Mutating a minibinder against a Paraburkholderia YD repeat-containing protein

The starting design is a 91-residue minibinder that the prediction cannot place reliably on its target, a YD repeat-containing protein from Paraburkholderia (possibly just one domain of it). All structures and effects on binding here are a prediction model's guesses, presumably sensible ones, and nothing is measured.

Target: MNVSNIPPAPNTYANGQKQVQFNPSGAGGQAGQYIYYDEDGKKILSQNKSANGHVGFELDYRKDGTIFSSTITGADNVDKTMIYGSK

Starting design: MKLRLVQAFIKVLPDGTIALFFVAKDENGDEYAEGQNVKASEEEAARIADEIERRAKEGGPEEAERLIASLPPNFSDEFKAFIRSIFAPEQ

Co-folded model of the target and the binder:
Amino acid sequence: MNVSNIPPAPNTYANGQKQVQFNPSGAGGQAGQYIYYDEDGKKILSQNKSANGHVGFELDYRKDGTIFSSTITGADNVDKTMIYGSK
Amino acid sequence: MKLRLVQAFIKVLPDGTIALFFVAKDENGDEYAEGQNVKASEEEAARIADEIERRAKEGGPEEAERLIASLPPNFSDEFKAFIRSIFAPEQ
């Protein structure tokens, strides 16, 4: 099974802030957790990807840092999304 | 800031790794979440989640640091900070 070998570039904004953080799962290639940030250093998206690029788990964040939604792909390939409240 | 743990979620991903994430609330009811890939068995991941939930009921900052020290080395700094918020004092 082949994987995408390179996460999208760039991984740093012009102001030096990290744009994407990759935490490898150890399954090889590009499999692992991808955390995306805005220019102010706030998380906007976190994805857990398999070696073939499939996203099995995703967290989406609001601008204020609270959680907007979580999406989990089950073994039957059915997505389950939870929506969370805000202040 | 102090967060109160609401629920833990464990999911086996297509590549066989485990996604572990937690939802917690602040005192205003706003919800926060943080997740981590865990290269462990489903049983080990469940044990980690159960320990965090159990210790969060009565533990303080010293307990948080012991828990963090017991985690596998690949846990992110953001996940560790989230744990510290769950164990933070109520002030």

The first variant, F21->L in the binder's second strand, is a better predicted binder than the start. The design now settles into a defined position, with L21 against target F57 and L59. Both side chains are hydrophobic, so the difference is probably shape: leucine may fit this patch where a rigid ring does not. This becomes the current lead.

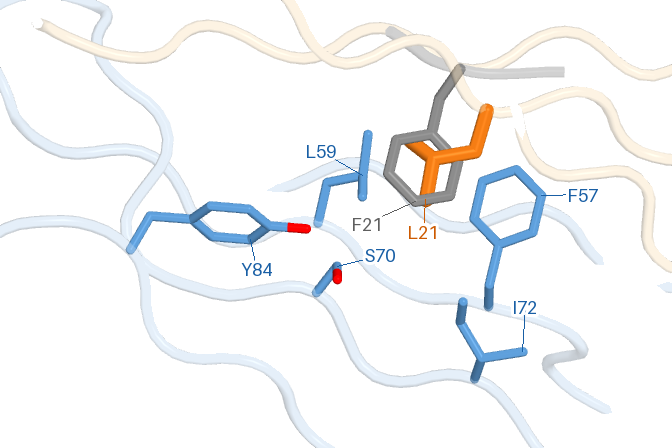
F21->L near target F57, L59 and Y84, with the old side chain in gray, the new one in orange and target residues in blue. Only one of the repeated predictions is pictured each time, with dashes for its possible hydrogen bonds; the text goes by what most predictions agree on, which may be fewer bonds.

Next is E31->L in the third strand, which comes out about level by the score. Either residue makes a backbone-to-backbone hydrogen bond with target I67 and rests against target Y84, which may be why so little changes. Elsewhere, binder K11 gains contact with target F57, while binder N74 loses its hydrogen bond to the backbone of target S25. The current lead keeps E31.

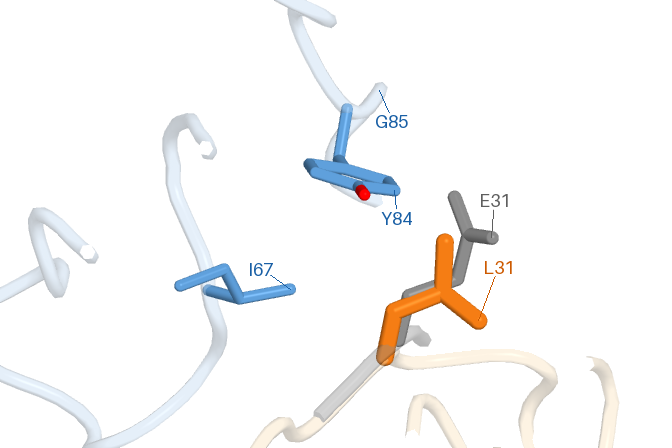
E31->L beside target I67, Y84 and G85.

K11->H, in the first strand, gives a better predicted binder. Histidine preserves the lysine's contact with target I72 and its hydrogen bond to the backbone of target T73, though it no longer packs against T73. Binder P14, D30 and N37 also lose touch with target H54, K87 and G32, respectively. A compact, mostly neutral ring might suit the nonpolar I72, but the contacts do not really explain the gain. H11 is carried forward.

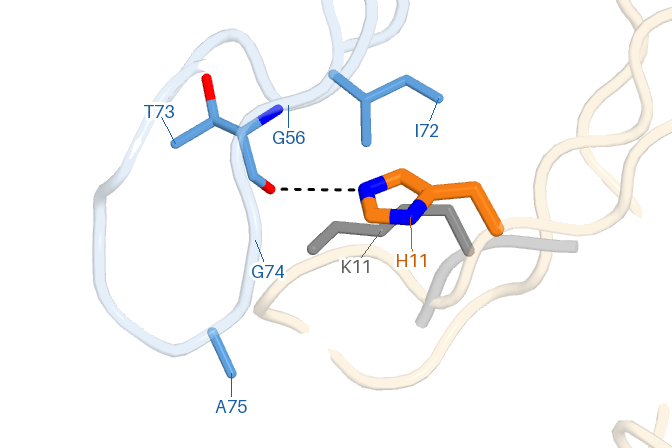
K11->H with target G56, I72, T73 and G74.

The combination F9->L + H11->R + L21->E, spanning the first two strands, is far inferior by the score. In the current lead, F9 touches target M82, H11 touches target I72, and L21 covers target F57 and L59, whereas the variant has no dependable placement. Putting a carboxylate on that hydrophobic patch is a likely culprit, since it would shed water without finding a polar partner, but no single mutation is isolated.

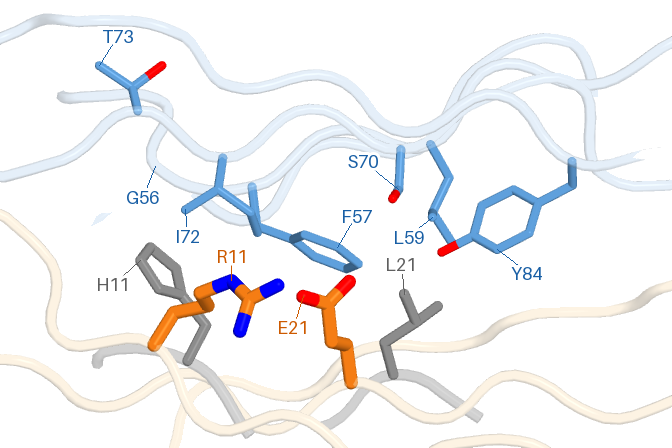
L21->E and H11->R among target F57, L59, I72 and T73.

Y32->I + A33->F + N37->D, all in the third strand, makes a much poorer predicted binder. Before the change, Y32 lies over target G65 and T66. Binder A33 touches target I67 and hydrogen bonds through its backbone to target Y61, and binder N37 meets target S25 and hydrogen bonds to target N48. Afterward the model cannot dock the design with any certainty. Phenylalanine may be too bulky for the space at 33, although either other mutation could contribute.

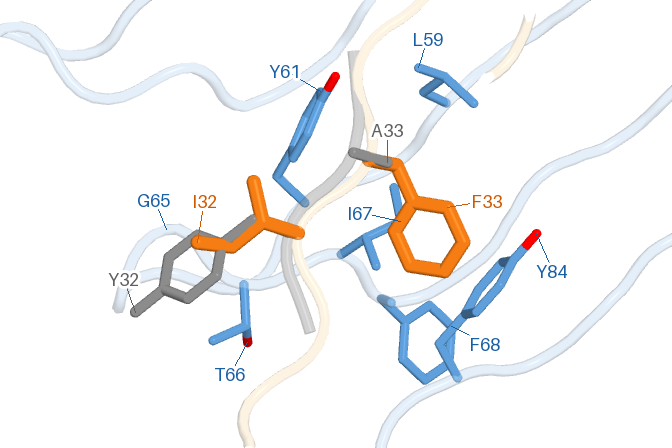
A33->F and Y32->I, overlaid on the earlier design's pose, near target Y61, G65, T66 and I67.

On its own, E34->M in the same strand is far inferior by the score. The glutamate forms a salt bridge with target K43 and a hydrogen bond with target Q33, and with methionine there is no longer a clear binding mode. Methionine has similar reach but no charge and little capacity for hydrogen bonding, so the carboxylate appears to be what matters.

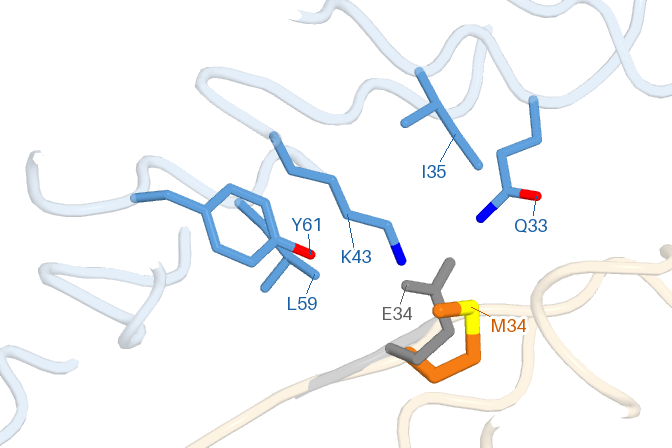
E34->M near target Q33, I35 and K43.

With D15->S + A33->E + E34->D, the design is a far poorer predicted binder. D15, in a binder loop, normally sits against target S50 and hydrogen bonds to the backbone of target A51. Neither those contacts nor those of binder A33 and E34 can be followed in the variant, whose position is uncertain. The shorter aspartate at 34 may struggle to reach target K43, and glutamate at 33 may crowd target I67, but the effects cannot be separated.

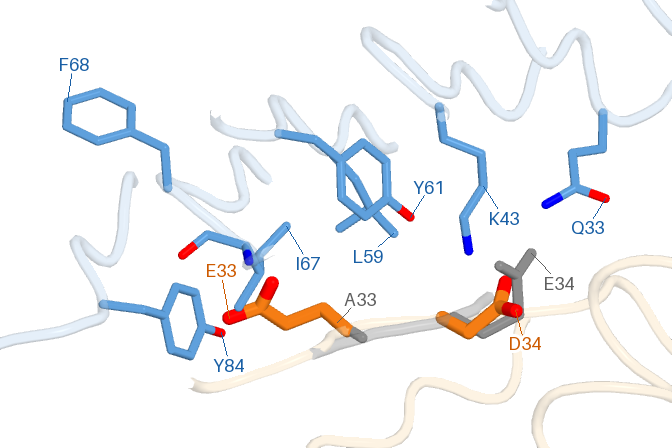
A33->E and E34->D, superimposed on the earlier design's pose, with target Q33, K43, Y61 and I67.

E78->L, in the binder's third helix, is inferior by the score. Glutamate here makes a salt bridge with target K18, hydrogen bonds with target N23 and Y37, and a packing contact with target I35. Leucine retains only the I35 contact, which suggests that the polar interactions are worth more than added hydrophobicity. Other contacts shift too: binder L13 and D30 gain interactions with target N48 and K87, while binder E31 and E34 lose hydrogen bonds to target G85 and Q33. E78 stays.

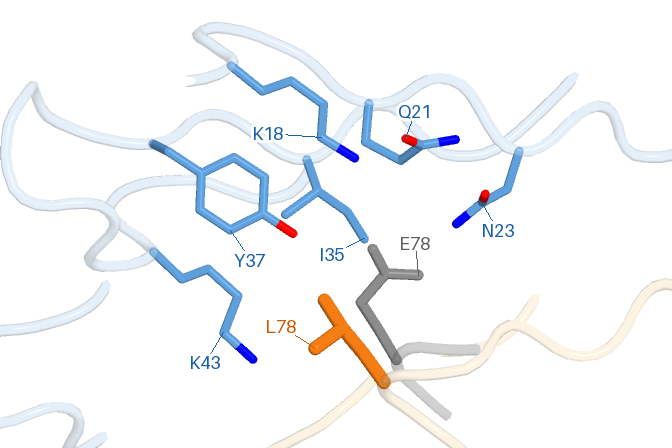
E78->L among target K18, N23, I35 and Y37.

The variant D15->R + A33->S + N74->R is a much poorer predicted binder. It alters the loop residue beside target S50, the small strand residue beside target Y61 and I67, and a loop asparagine that hydrogen bonds to the backbone of target S25. No convincing complex results. Long, positive side chains may be hard to accommodate in these loops, though the serine cannot be cleared of blame.

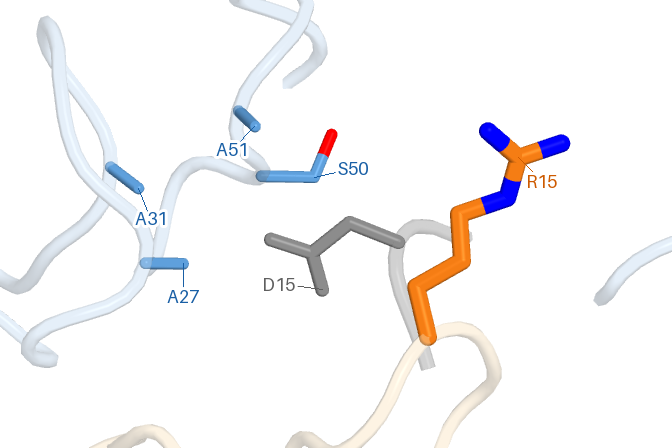
D15->R, placed on the earlier design's pose, near target A27, A31, S50 and A51.

N37->Q, in the third strand, leaves predicted binding essentially unchanged. Like asparagine, glutamine touches target S25 and N48 and hydrogen bonds to N48. The site seems to tolerate the extra methylene without benefiting from it, and the current lead keeps N37.

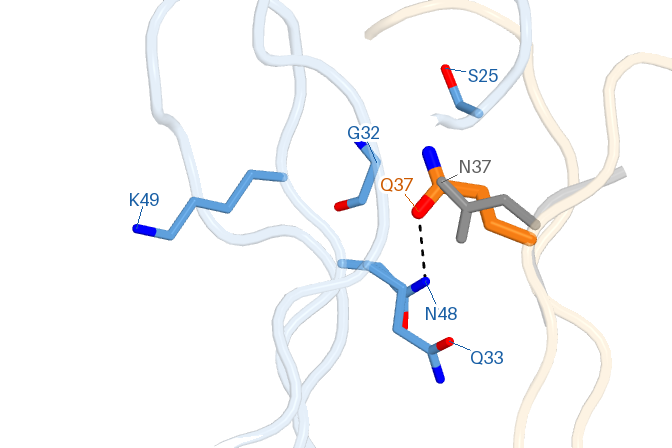
N37->Q beside target S25, G32, Q33 and N48.

Y32->R + A33->G + N37->A, along the same strand, is superior by the score. R32 still lies along target G65 and T66 and adds a hydrogen bond to the backbone of target D64. G33 keeps the backbone hydrogen bond to target Y61 but gives up contact with target I67. A37 only grazes target S25 and N48, without the asparagine's hydrogen bond. Binder K39 now reaches target G26, and binder E34 loses its bond to target Q33.

The new hydrogen bond may help, or smaller side chains may let the strand settle more comfortably, but the credit belongs to the set. All three join L21 and H11 in the current lead.

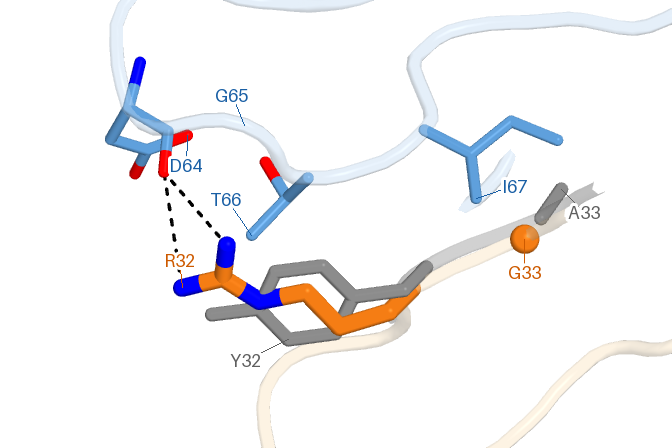
Y32->R and A33->G alongside target D64, G65, T66 and I67.

E31->L is tried again on this new background, and it gives a far better predicted binder. The backbone pairing with target I67 persists, and leucine packs against target Y84. Binder L13, P14 and A37 also pick up contacts with target N48, H54 and G32.

When this mutation was neutral, the glutamate was already touching Y84, but by now it has lost that contact. Leucine may therefore be filling a gap, with a nonpolar side chain well suited to an aromatic ring. L31 is kept, an example of how a mutation's value can depend on its neighbors.

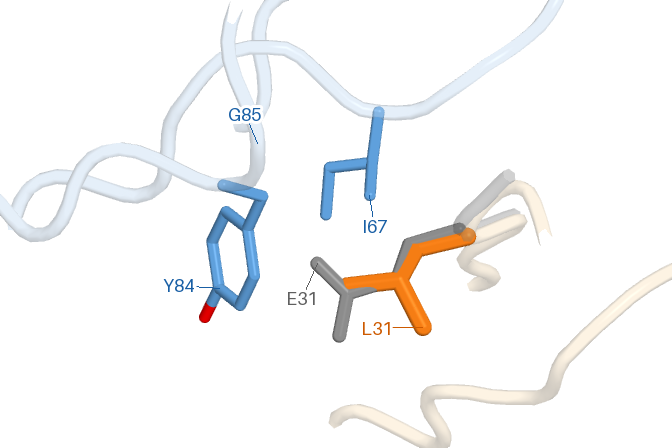
E31->L next to target I67, Y84 and G85.

A40->I + E58->R + P89->A changes two binder loop positions and, at 58, the first helix, and the result is superior by the score. None of the three is in sustained contact with the target before or after. Elsewhere, binder D30 gains a hydrogen bond to the backbone of target K87, binder A37 trades target S25 for N48, and binder P14 leaves target H54. These shifts offer no clear explanation, and the effect may be indirect, through the binder's own fold. All three mutations carry forward.

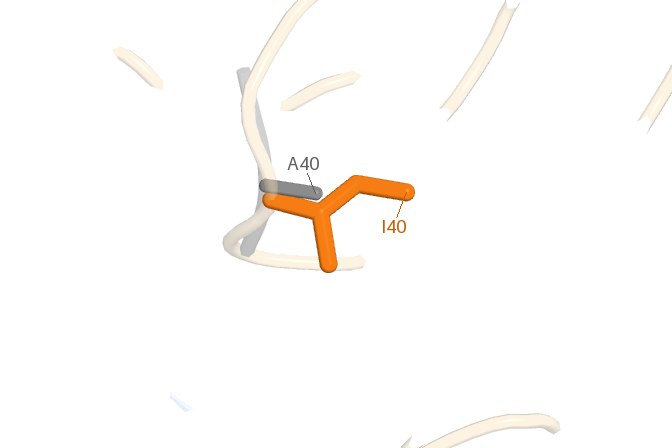
A40->I, with no target residue near enough to be drawn.

L21->I + D30->K + E34->D, across the second and third strands, is a far poorer predicted binder. In the current lead, L21 covers target F57 and L59, E34 pairs with target K43, and D30 touches target T66 and K87 while sitting near the like-charged target D64. The variant finds no reliable position. Lysine at 30 could relieve the repulsion from D64 only to meet another from K87, isoleucine branches closer to the backbone than leucine, and aspartate has less reach than glutamate. Any of these could be responsible.

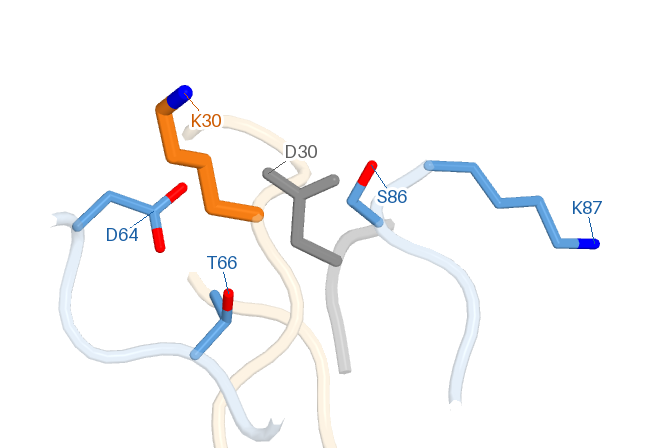
D30->K among target D64, T66, S86 and K87.

By the score, the single loop mutation D15->L is far inferior. The aspartate rests against target S50, and with leucine the placement of the whole binder becomes doubtful. That one contact hardly explains so large an effect. Aspartate may help shape the loop or suit its polar surroundings, which would be consistent with the poor showing of the combinations that put serine or arginine here.

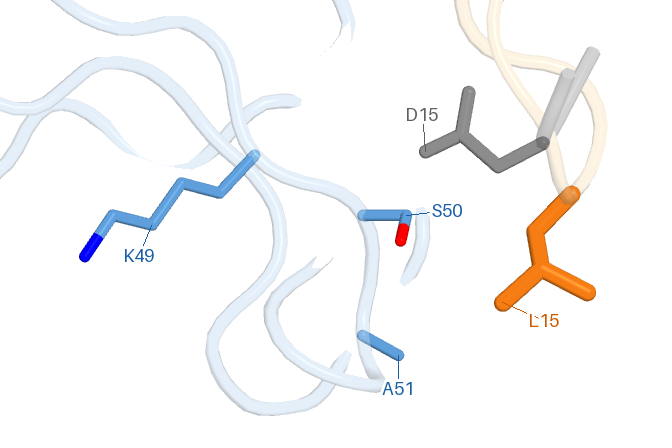
D15->L near target K49, S50 and A51.

Back in the third helix, E78->R makes a much poorer predicted binder. At this stage the glutamate hydrogen bonds to target N23 and leans on target I35, while the arginine variant has no well-defined complex. With target K18 and K43 nearby, reversing the charge plausibly introduces repulsion. That would fit the milder loss seen with neutral leucine, although the backgrounds differ.

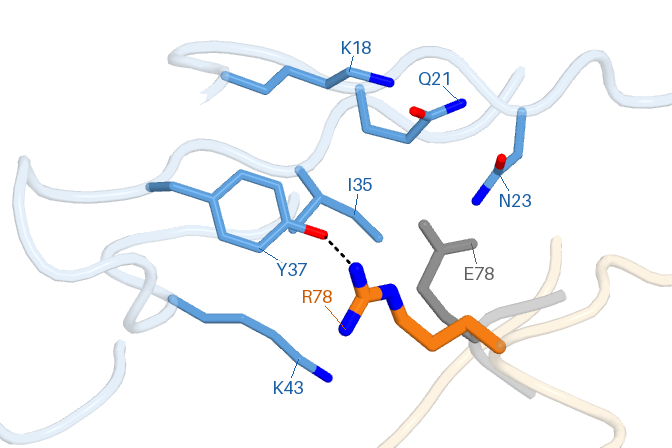
E78->R with target K18, N23, I35 and K43.

F9->G, in the first strand, is about even with the current lead by the score. Phenylalanine touches target M82, whereas glycine makes no lasting contact with the target. Since removing the whole ring changes so little, this contact seems to contribute little. F9 is retained.

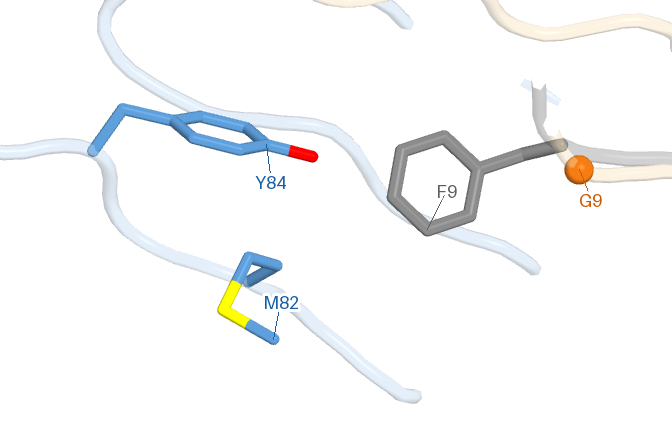
F9->G near target M82 and Y84.

The best design overall carries K11->H + F21->L + E31->L + Y32->R + A33->G + N37->A + A40->I + E58->R + P89->A. It is a far better predicted binder than the start, and its interface is modelled with confidence.

Final design: MKLRLVQAFIHVLPDGTIALLFVAKDENGDLRGEGQAVKISEEEAARIADEIERRAKRGGPEEAERLIASLPPNFSDEFKAFIRSIFAAEQ

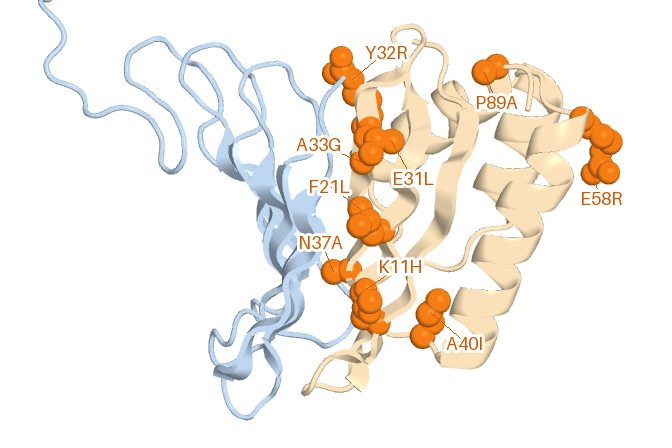
The whole final complex, with the target in pale blue, the binder in pale orange and side chains that differ from the start as orange spheres.

Against this target, the predictions favor binder strands that lay hydrophobic side chains over target F57, L59 and Y84. Leucine at binder positions 21 and 31 has the most direct support, though L31 helps only once the neighboring positions have changed. Binder L13, A19 and V23 fill out that surface, and histidine is preferred to lysine at 11, beside target I72.

The binder's third strand also holds on through its backbone, with hydrogen bonds from positions 31, 33 and 35 to target I67, Y61 and Q33, followed by one from loop residue K39 to target S25. Along this stretch, arginine at 32, glycine at 33 and alanine at 37 are favored as a group. The predictions also favor keeping three acidic binder residues: E34 for its salt bridge with target K43, E78 beside target N23 and the nearby lysines, and D15 beside target S50.

They disfavor phenylalanine at 21, hydrophobic replacements for those three acids, and a positive charge at 78. Glutamate or isoleucine at 21, anything larger than alanine at 33, and aspartate at 34 also look risky, though these were seen only in combination with other mutations.